Side-chain swaps in a nanobody against a halobacterial output domain

The target is a Halobacterial output domain-containing protein from unclassified Haladaptatus, possibly just one domain of it: MHTTNSPHETTNGSRSGERISQRVVLAVANRADVQVNELPPLYDFLDPDALNAVVRSNDADLELSFSFAGYRVTVESDGTVQVRQEA

The starting nanobody, numbered sequentially rather than by an antibody scheme: QVQLQESGGGLVQAGGSLRLSCAASGGTVIDYNMGWFRQAPGKEREFVAASAARRDVLYYADSVRGRFTISRDNAKNTVYLEMNSLKPEDTAVYYCAASTSKRFRPAALSAYDFWGQGTQVTVSS

A model of the two together, with the target as the first chain:
């Protein structure tokens, strides 16, 4: 019996912000050592257009910084997510 | 209509720091998306940093990441740009701008309806 764990996920440019939002929630859940469903809704803290602005900018590479669930989250234009606990 | 007045520019040595202020009148900064832009001689005006209305959401151009900080003091109706580790490439006129757009695009000049007159920052090597 064969089990293969292959990434078949296809990234759609019109949905890059939705995938980044999933990375943010997962990154914060991991940092906080909780399940994703224990976090407040991300979009109570951030308009969905903010993630799209970072990953779809034609004007300049951007960094987004915001507070979520007690953490400072940064998102770079290449999709990199960093989570730091707020002081 | 909101009116914006920048201050705090000047001459500083490379590696130094400055804090720019953008005082608003005729409107309350908390209701506006607020941005900083800069324009060097012979170049187009470019995005530096922005702060979204009503939320703790900040944007930075990659060129200033880790060196510049945008902040607000709503009680003073003022927005700041703290600039650290300044380089000669940061020499420019710095402009404060405000937007009421619900679909905010922080780096787009056309997203901003109100502009200050600018303050000169000169960084010597």
């Amino acid at each position: 019996m064969h089990t293969t764990n292959s990434p078949h996920e296809t990234t759609n440019g019109s949905r890059s912000g939705e995938r980044i939002s999933q990375r943010v929630v997962l990154a914060v859940a991991n940092r906080a050592d909780v399940q994703v469903n224990e976090l407040p809704p991300l979009y109570d803290f951030l308009d969905p257009d903010a993630l799209n602005a970072v990953v779809r900018s034609n004007d300049a590479d951007l960094e987004l910084s915001f507070s979520f669930a007690g953490y400072r989250v940064t998102v770079e234009s290449d999709g990199t997510v960093q989570v730091r606990q707020e002081a | 209509q909101v009116q914006l007045q920048e201050s705090g520019g000047g001459l500083v040595q490379a590696g130094g720091s400055l804090r720019l202020s953008c005082a608003a009148s005729g409107g309350t900064v908390i209701d506006y998306n607020m941005g900083w832009f800069r324009q060097a001689p012979g170049k187009e005006r470019e995005f530096v940093a922005a702060s979204a209305a009503r939320r703790d959401v900040l944007y930075y151009a990659d060129s200033v990441r880790g060196r510049f900080t945008i902040s607000r003091d709503n009680a003073k109706n003022t927005v700041y740009l703290e600039m650290n580790s300044l380089k000669p490439e940061d020499t420019a006129v710095y402009y404060c701008a405000a937007s009421t757009s619900k679909r905010f695009r922080p780096a787009a000049l056309s997203a901003y309806d109100f502009w200050g007159q600018g303050t000169q920052v000169t960084v010597s090597s």

All structures here are modelled, and every effect on binding is a computational judgment of a predicted interface, not a measurement.

In our computational screen, D56N/Y59R is predicted to weaken binding greatly. Both positions lie in the binder's CDR2. In the starting design, our reference, D56 hydrogen-bonds to target S67 and forms a salt bridge with target R72, while Y59 packs against target A50 and L64. Asparagine gives up the charge, and arginine brings one to a nonpolar patch. The variant has no reliable placement on the target, and either swap could be responsible.

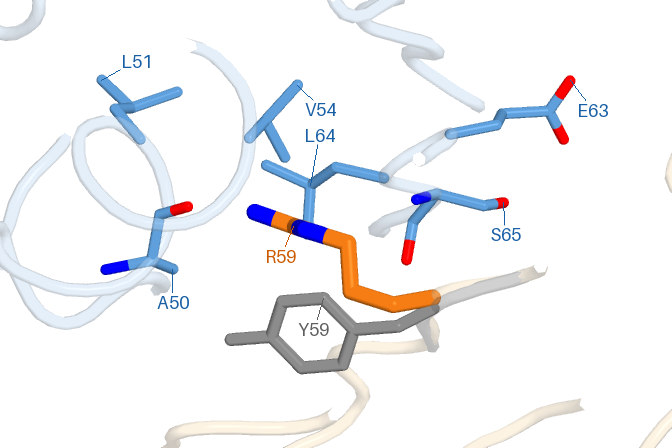
Y59R overlaid on the reference pose near target A50, V54 and L64, with the old side chain gray, the new one orange and target residues blue. The close-ups each come from a single predicted structure, whose polar contacts are dashed; the discussion ignores those that don't recur across predictions.

R55L/D56G appears to impair binding severely. Binder R55, also in CDR2, lies against target F45 and pairs with target D47. Leucine could preserve the greasy contact but not the ion pair, and glycine leaves nothing to meet R72. The model cannot settle on a pose, plausibly because two neighboring salt bridges go at once.

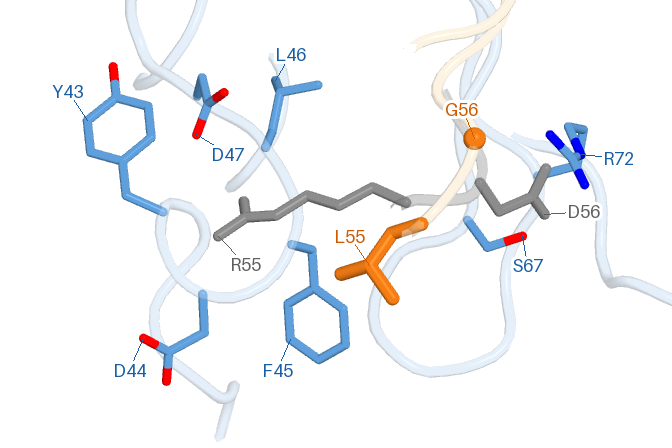
R55L/D56G overlaid on the reference pose, with target F45, D47, S67 and R72.

Relative to the reference, R55A/D56N makes the predicted interaction much weaker. Alanine is too short to cover target F45 as arginine does. Asparagine keeps the shape of aspartate and can still hydrogen-bond, yet no convincing complex emerges, so shape at 56 does not rescue this pair.

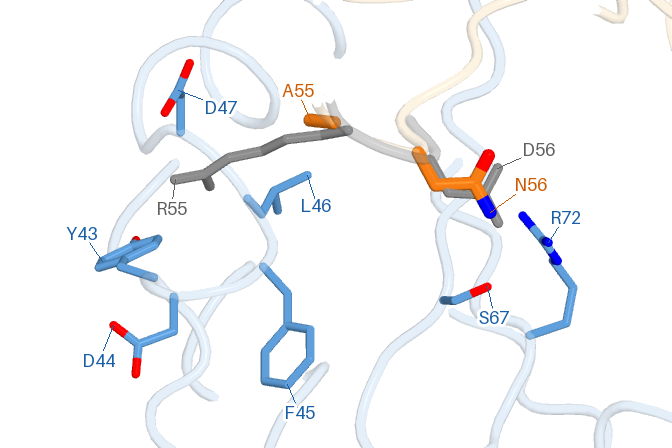
R55A/D56N overlaid on the reference pose, with target F45, D47, S67 and R72.

When D56N/R103H is introduced, the modelled complex is far weaker. R103, in the binder's CDR3, forms a salt bridge with target D49, and histidine is shorter and mostly neutral. The pose is again uncertain. D56N has now accompanied three different swaps with the same result, which casts suspicion on it without isolating it.

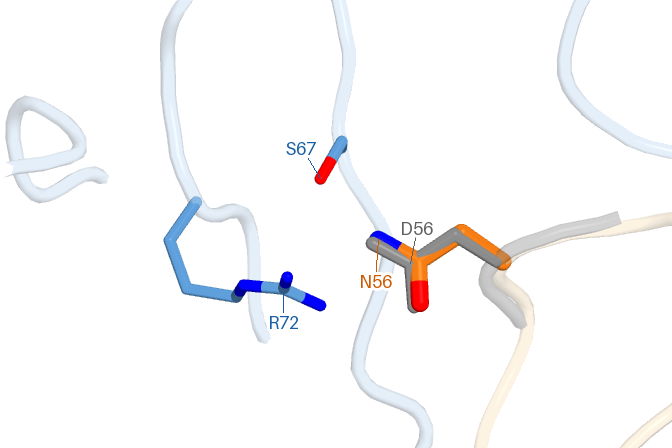
D56N overlaid on the reference pose beside target S67 and R72.

Under P106R, the predicted affinity drops sharply. Binder P106 rests on A53 in a target helix, and with arginine there the nanobody docks unconvincingly. This swap stands alone, so the position clearly matters. Proline probably offers both a compact surface for the alanine and a restraint on CDR3, and a long, flexible cation offers neither.

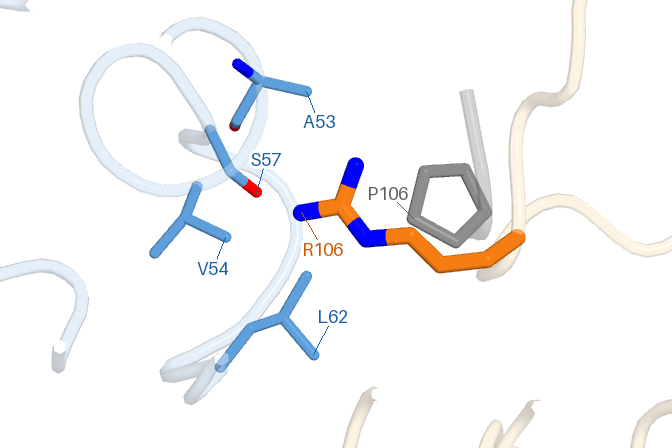
P106R beside target A53, V54, S57 and L62.

The D56I/A108R variant's engagement with the target likely fades a great deal. Isoleucine cannot reproduce either polar contact of D56. Binder A108, in CDR3, only grazes target D59, which an arginine might in principle reach, but there is no dependable pose in which to check.

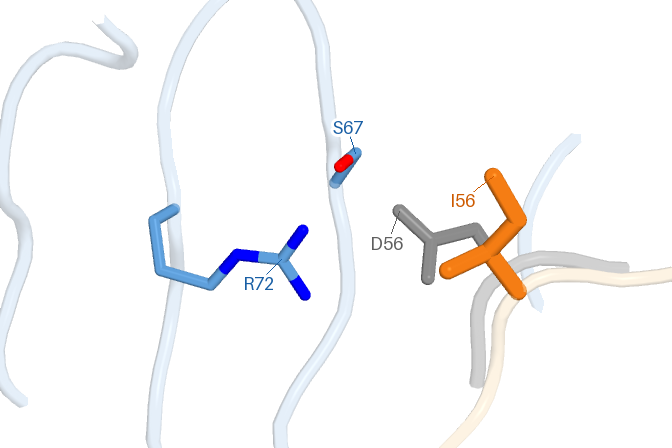
D56I overlaid on the reference pose beside target S67 and R72.

R55T/P106F is predicted to weaken binding considerably. Threonine lacks the reach and charge that R55 brings to target F45 and D47, and phenylalanine puts a large ring where proline meets target A53. The model finds no secure arrangement. Since 106 has already proved sensitive by itself, this says little about 55.

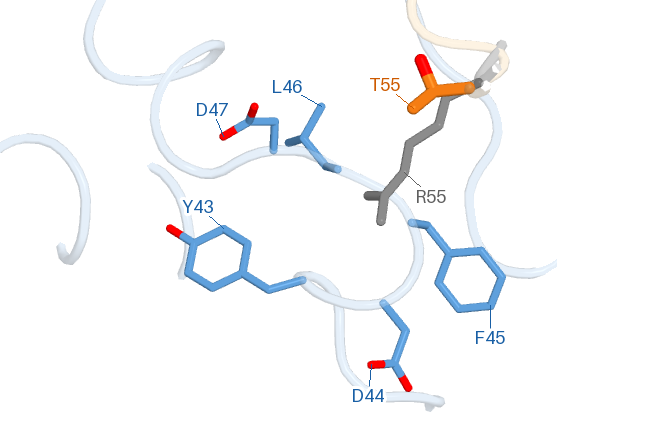
R55T beside target Y43, F45, L46 and D47.

R103Y appears to impair binding badly in the model, leaving no well-defined complex. Tyrosine gives up the salt bridge to target D49 and also adds a rigid, bulky ring. Although this is a single swap, it does not separate the loss of charge from the change of shape.

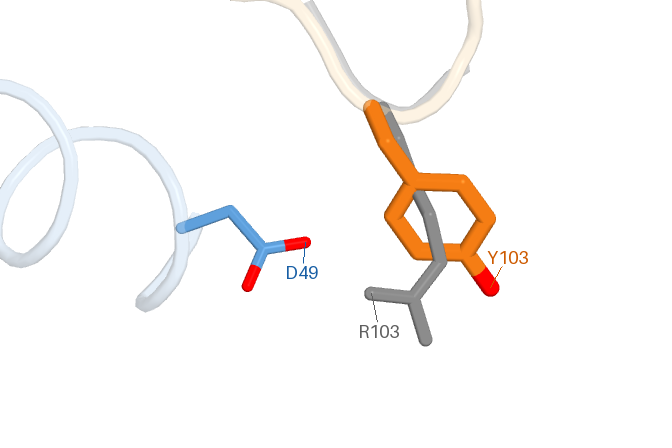
R103Y beside target D49.

Compared with the reference, A111N makes the predicted interaction stronger. Neither alanine nor asparagine at this CDR3 position holds a consistent contact with the target, so contacts do not explain the gain; an effect on the loop's conformation is one possibility. A111N is carried forward as the new reference.

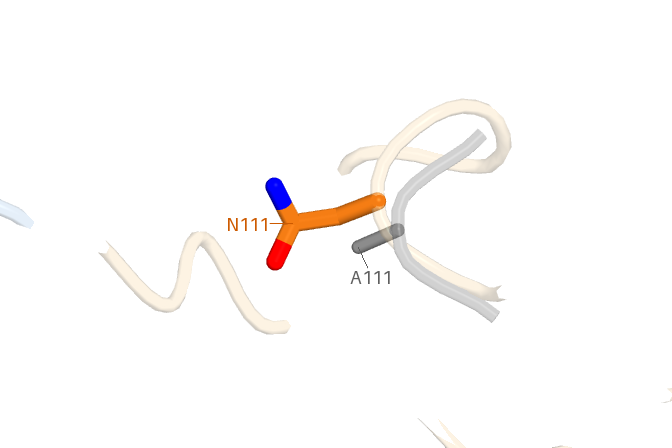
A111N, with no target residue near enough to draw.

With Y59E/R103Y, the modelled complex is far weaker. In the current reference, binder Y59 packs on target V54 and L64, an unwelcoming place for a carboxylate, and R103 still pairs with target D49. No trustworthy pose remains, but R103Y was damaging by itself earlier, so we cannot assign glutamate's share.

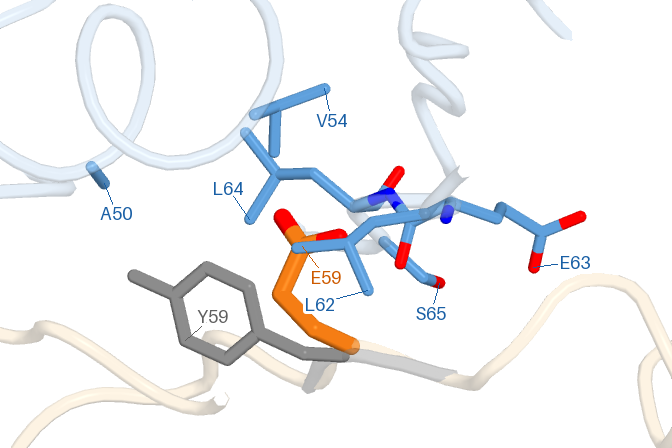
Y59E overlaid on the reference pose near target A50, V54 and L64.

Under L58T/Y59S, the computed affinity falls steeply, and the binder's position becomes uncertain. Binder L58 hydrogen-bonds backbone to backbone with S65 in a target strand, a bond threonine could also make. Serine, however, cannot cover target V54 and L64 as tyrosine does. Lost packing is thus the simpler reading, though a contribution from 58 is not excluded.

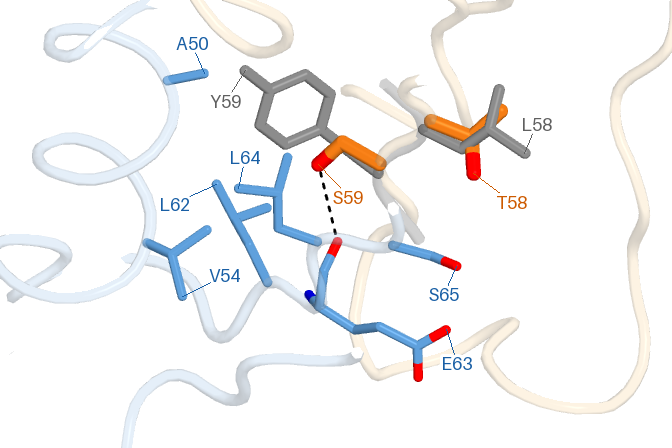
L58T/Y59S near target V54, L64 and S65.

The D56F/L58M variant likely engages the target much more weakly, with no clear docking mode. Methionine is a mild replacement for leucine and keeps the backbone groups that meet target S65. Phenylalanine removes the polar contacts with target S67 and R72. It also removes a like-charge approach between D56 and target E86, but any relief from that is evidently not enough.

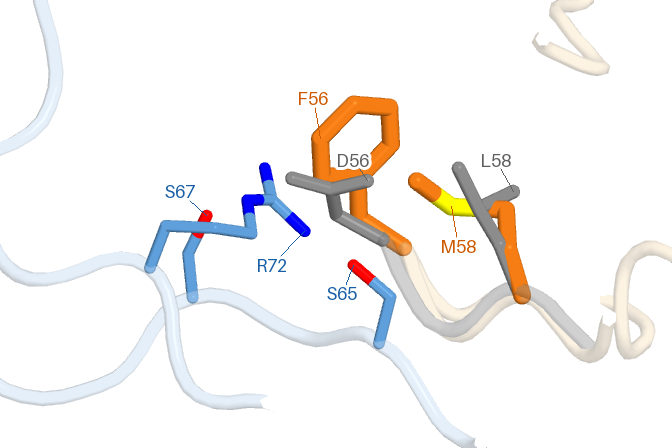
D56F/L58M beside target S65, S67 and R72.

Our screen predicts much weaker binding for L58V/Y59K. Valine generally suits a strand and could keep the backbone bond to target S65, whereas lysine trades the ring on target V54 and L64 for a narrow chain with a charged tip. The pose does not hold up. This suggests, as before, that the patch prefers a broad hydrophobic partner.

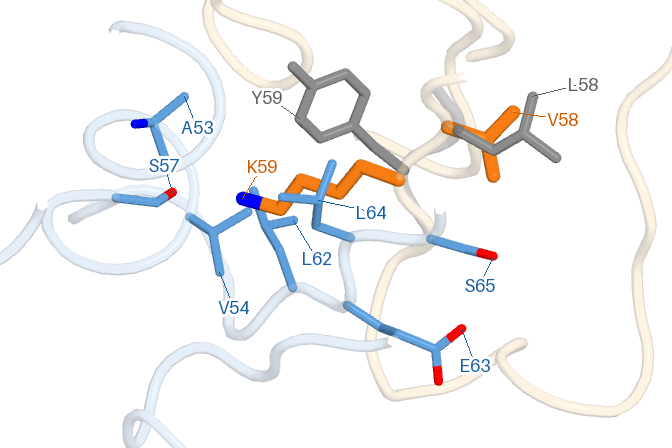
L58V/Y59K overlaid on the reference pose near target V54, L64 and S65.

F104L/A108R appears to improve predicted binding. At binder 104, leucine only brushes target A53, as phenylalanine did. At 108, arginine turns alanine's glancing contact with target D59 into packing and a salt bridge. That ion pair is the likeliest source of the gain, although the two swaps are not separated. It also points to D56I as the trouble in the earlier D56I/A108R design. Both swaps join A111N in the reference.

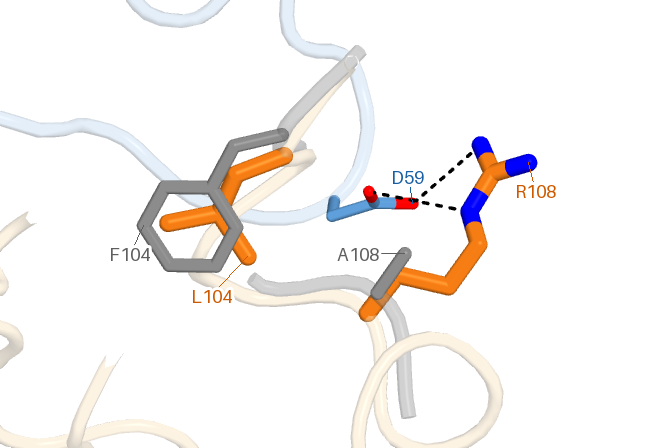
F104L/A108R, with target D59.

Against this reference, A52E/R103S makes the modelled interaction stronger. Binder position 52, in CDR2, has no persistent target contact before or after. Serine at 103 gives up the salt bridge to target D49, and binder R55 loses its bridge to target D47. In exchange, binder L104 now packs on target D49 and A50, and binder V57 on target L64.

So the charge at 103 is dispensable in this background. Perhaps a small residue lets the loop settle closer where tyrosine and histidine would not, but A52E may contribute, and the ring-bearing swaps were tried before L104 was present. A52E and R103S both enter the reference.

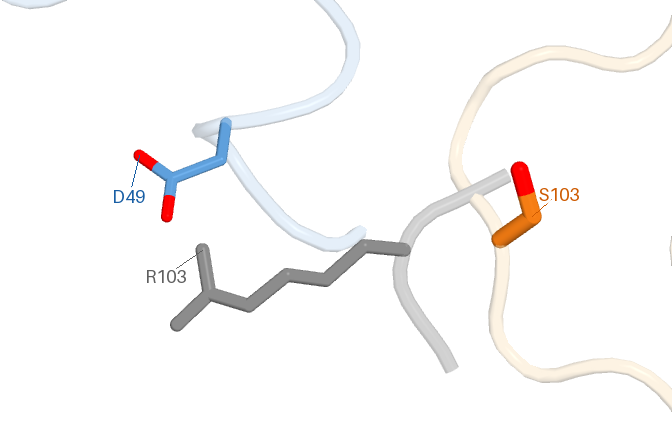
R103S beside target D49.

When Y59N/R108Y is introduced, the predicted complex is far weaker and loses its defined pose. Asparagine is small and polar where binder Y59 covers target V54 and L64, and tyrosine cannot replace the salt bridge from binder R108 to target D59. Either loss could matter, and the reference stays as it is.

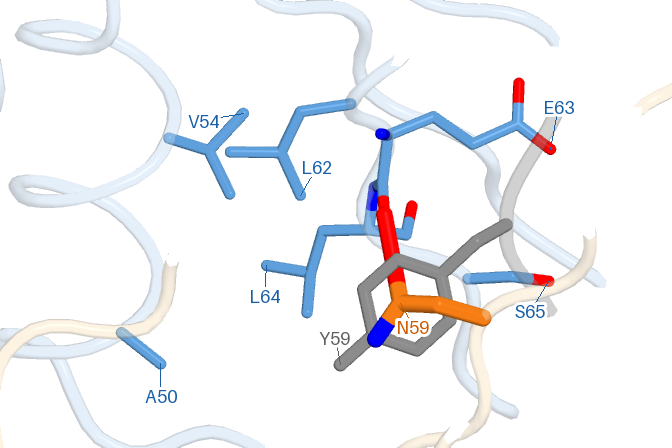
Y59N near target A50, V54 and L64.

The best design overall carries A52E/R103S/F104L/A108R/A111N. It is predicted to bind far better than the start, with a confidently modelled interface: QVQLQESGGGLVQAGGSLRLSCAASGGTVIDYNMGWFRQAPGKEREFVAASEARRDVLYYADSVRGRFTISRDNAKNTVYLEMNSLKPEDTAVYYCAASTSKSLRPARLSNYDFWGQGTQVTVSS

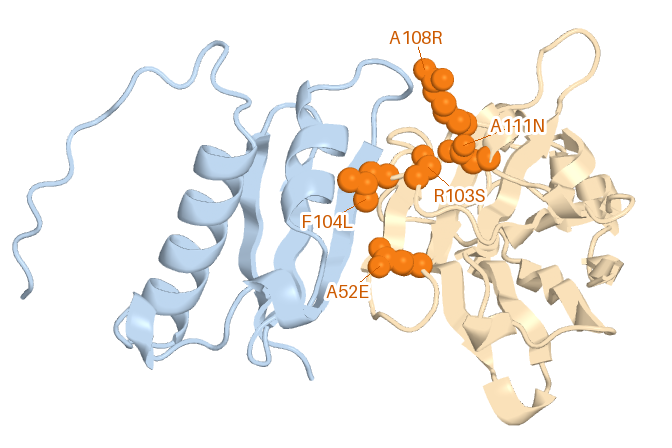
The whole final complex, with the target pale blue, the binder pale orange and the side chains that differ from the start as orange spheres.

The predictions favor a binder that pairs with the target's strand and covers the hydrophobic surface beside it. Binder L58, Y60 and D62 make backbone hydrogen bonds to target S65, E63 and D61, and framework R65 adds salt bridges to target E63 and E76. Nonpolar surface is supplied by binder F47 and A107 on target L62, V57 on target L46 and L64, and Y59 on target V54 and L64.

In CDR2, they favor keeping the aromatic ring at 59, the aspartate at 56 facing target R72, and the arginine at 55, which ends up packing on target F45 and L46 and hydrogen-bonding to the backbone of target Y43. Every design that changes one of these fares far worse, though always with a second swap present.

In CDR3, they favor arginines at 105 and 108 for target D59, and leucine at 104 against target D47, D49 and A50, with a small serine at 103. E52 and N111 belong to improved designs for reasons the contacts leave open. The changes to avoid are a ring at 103, a large side chain in place of P106, loss of the acid at 56, and a small or charged residue at 59.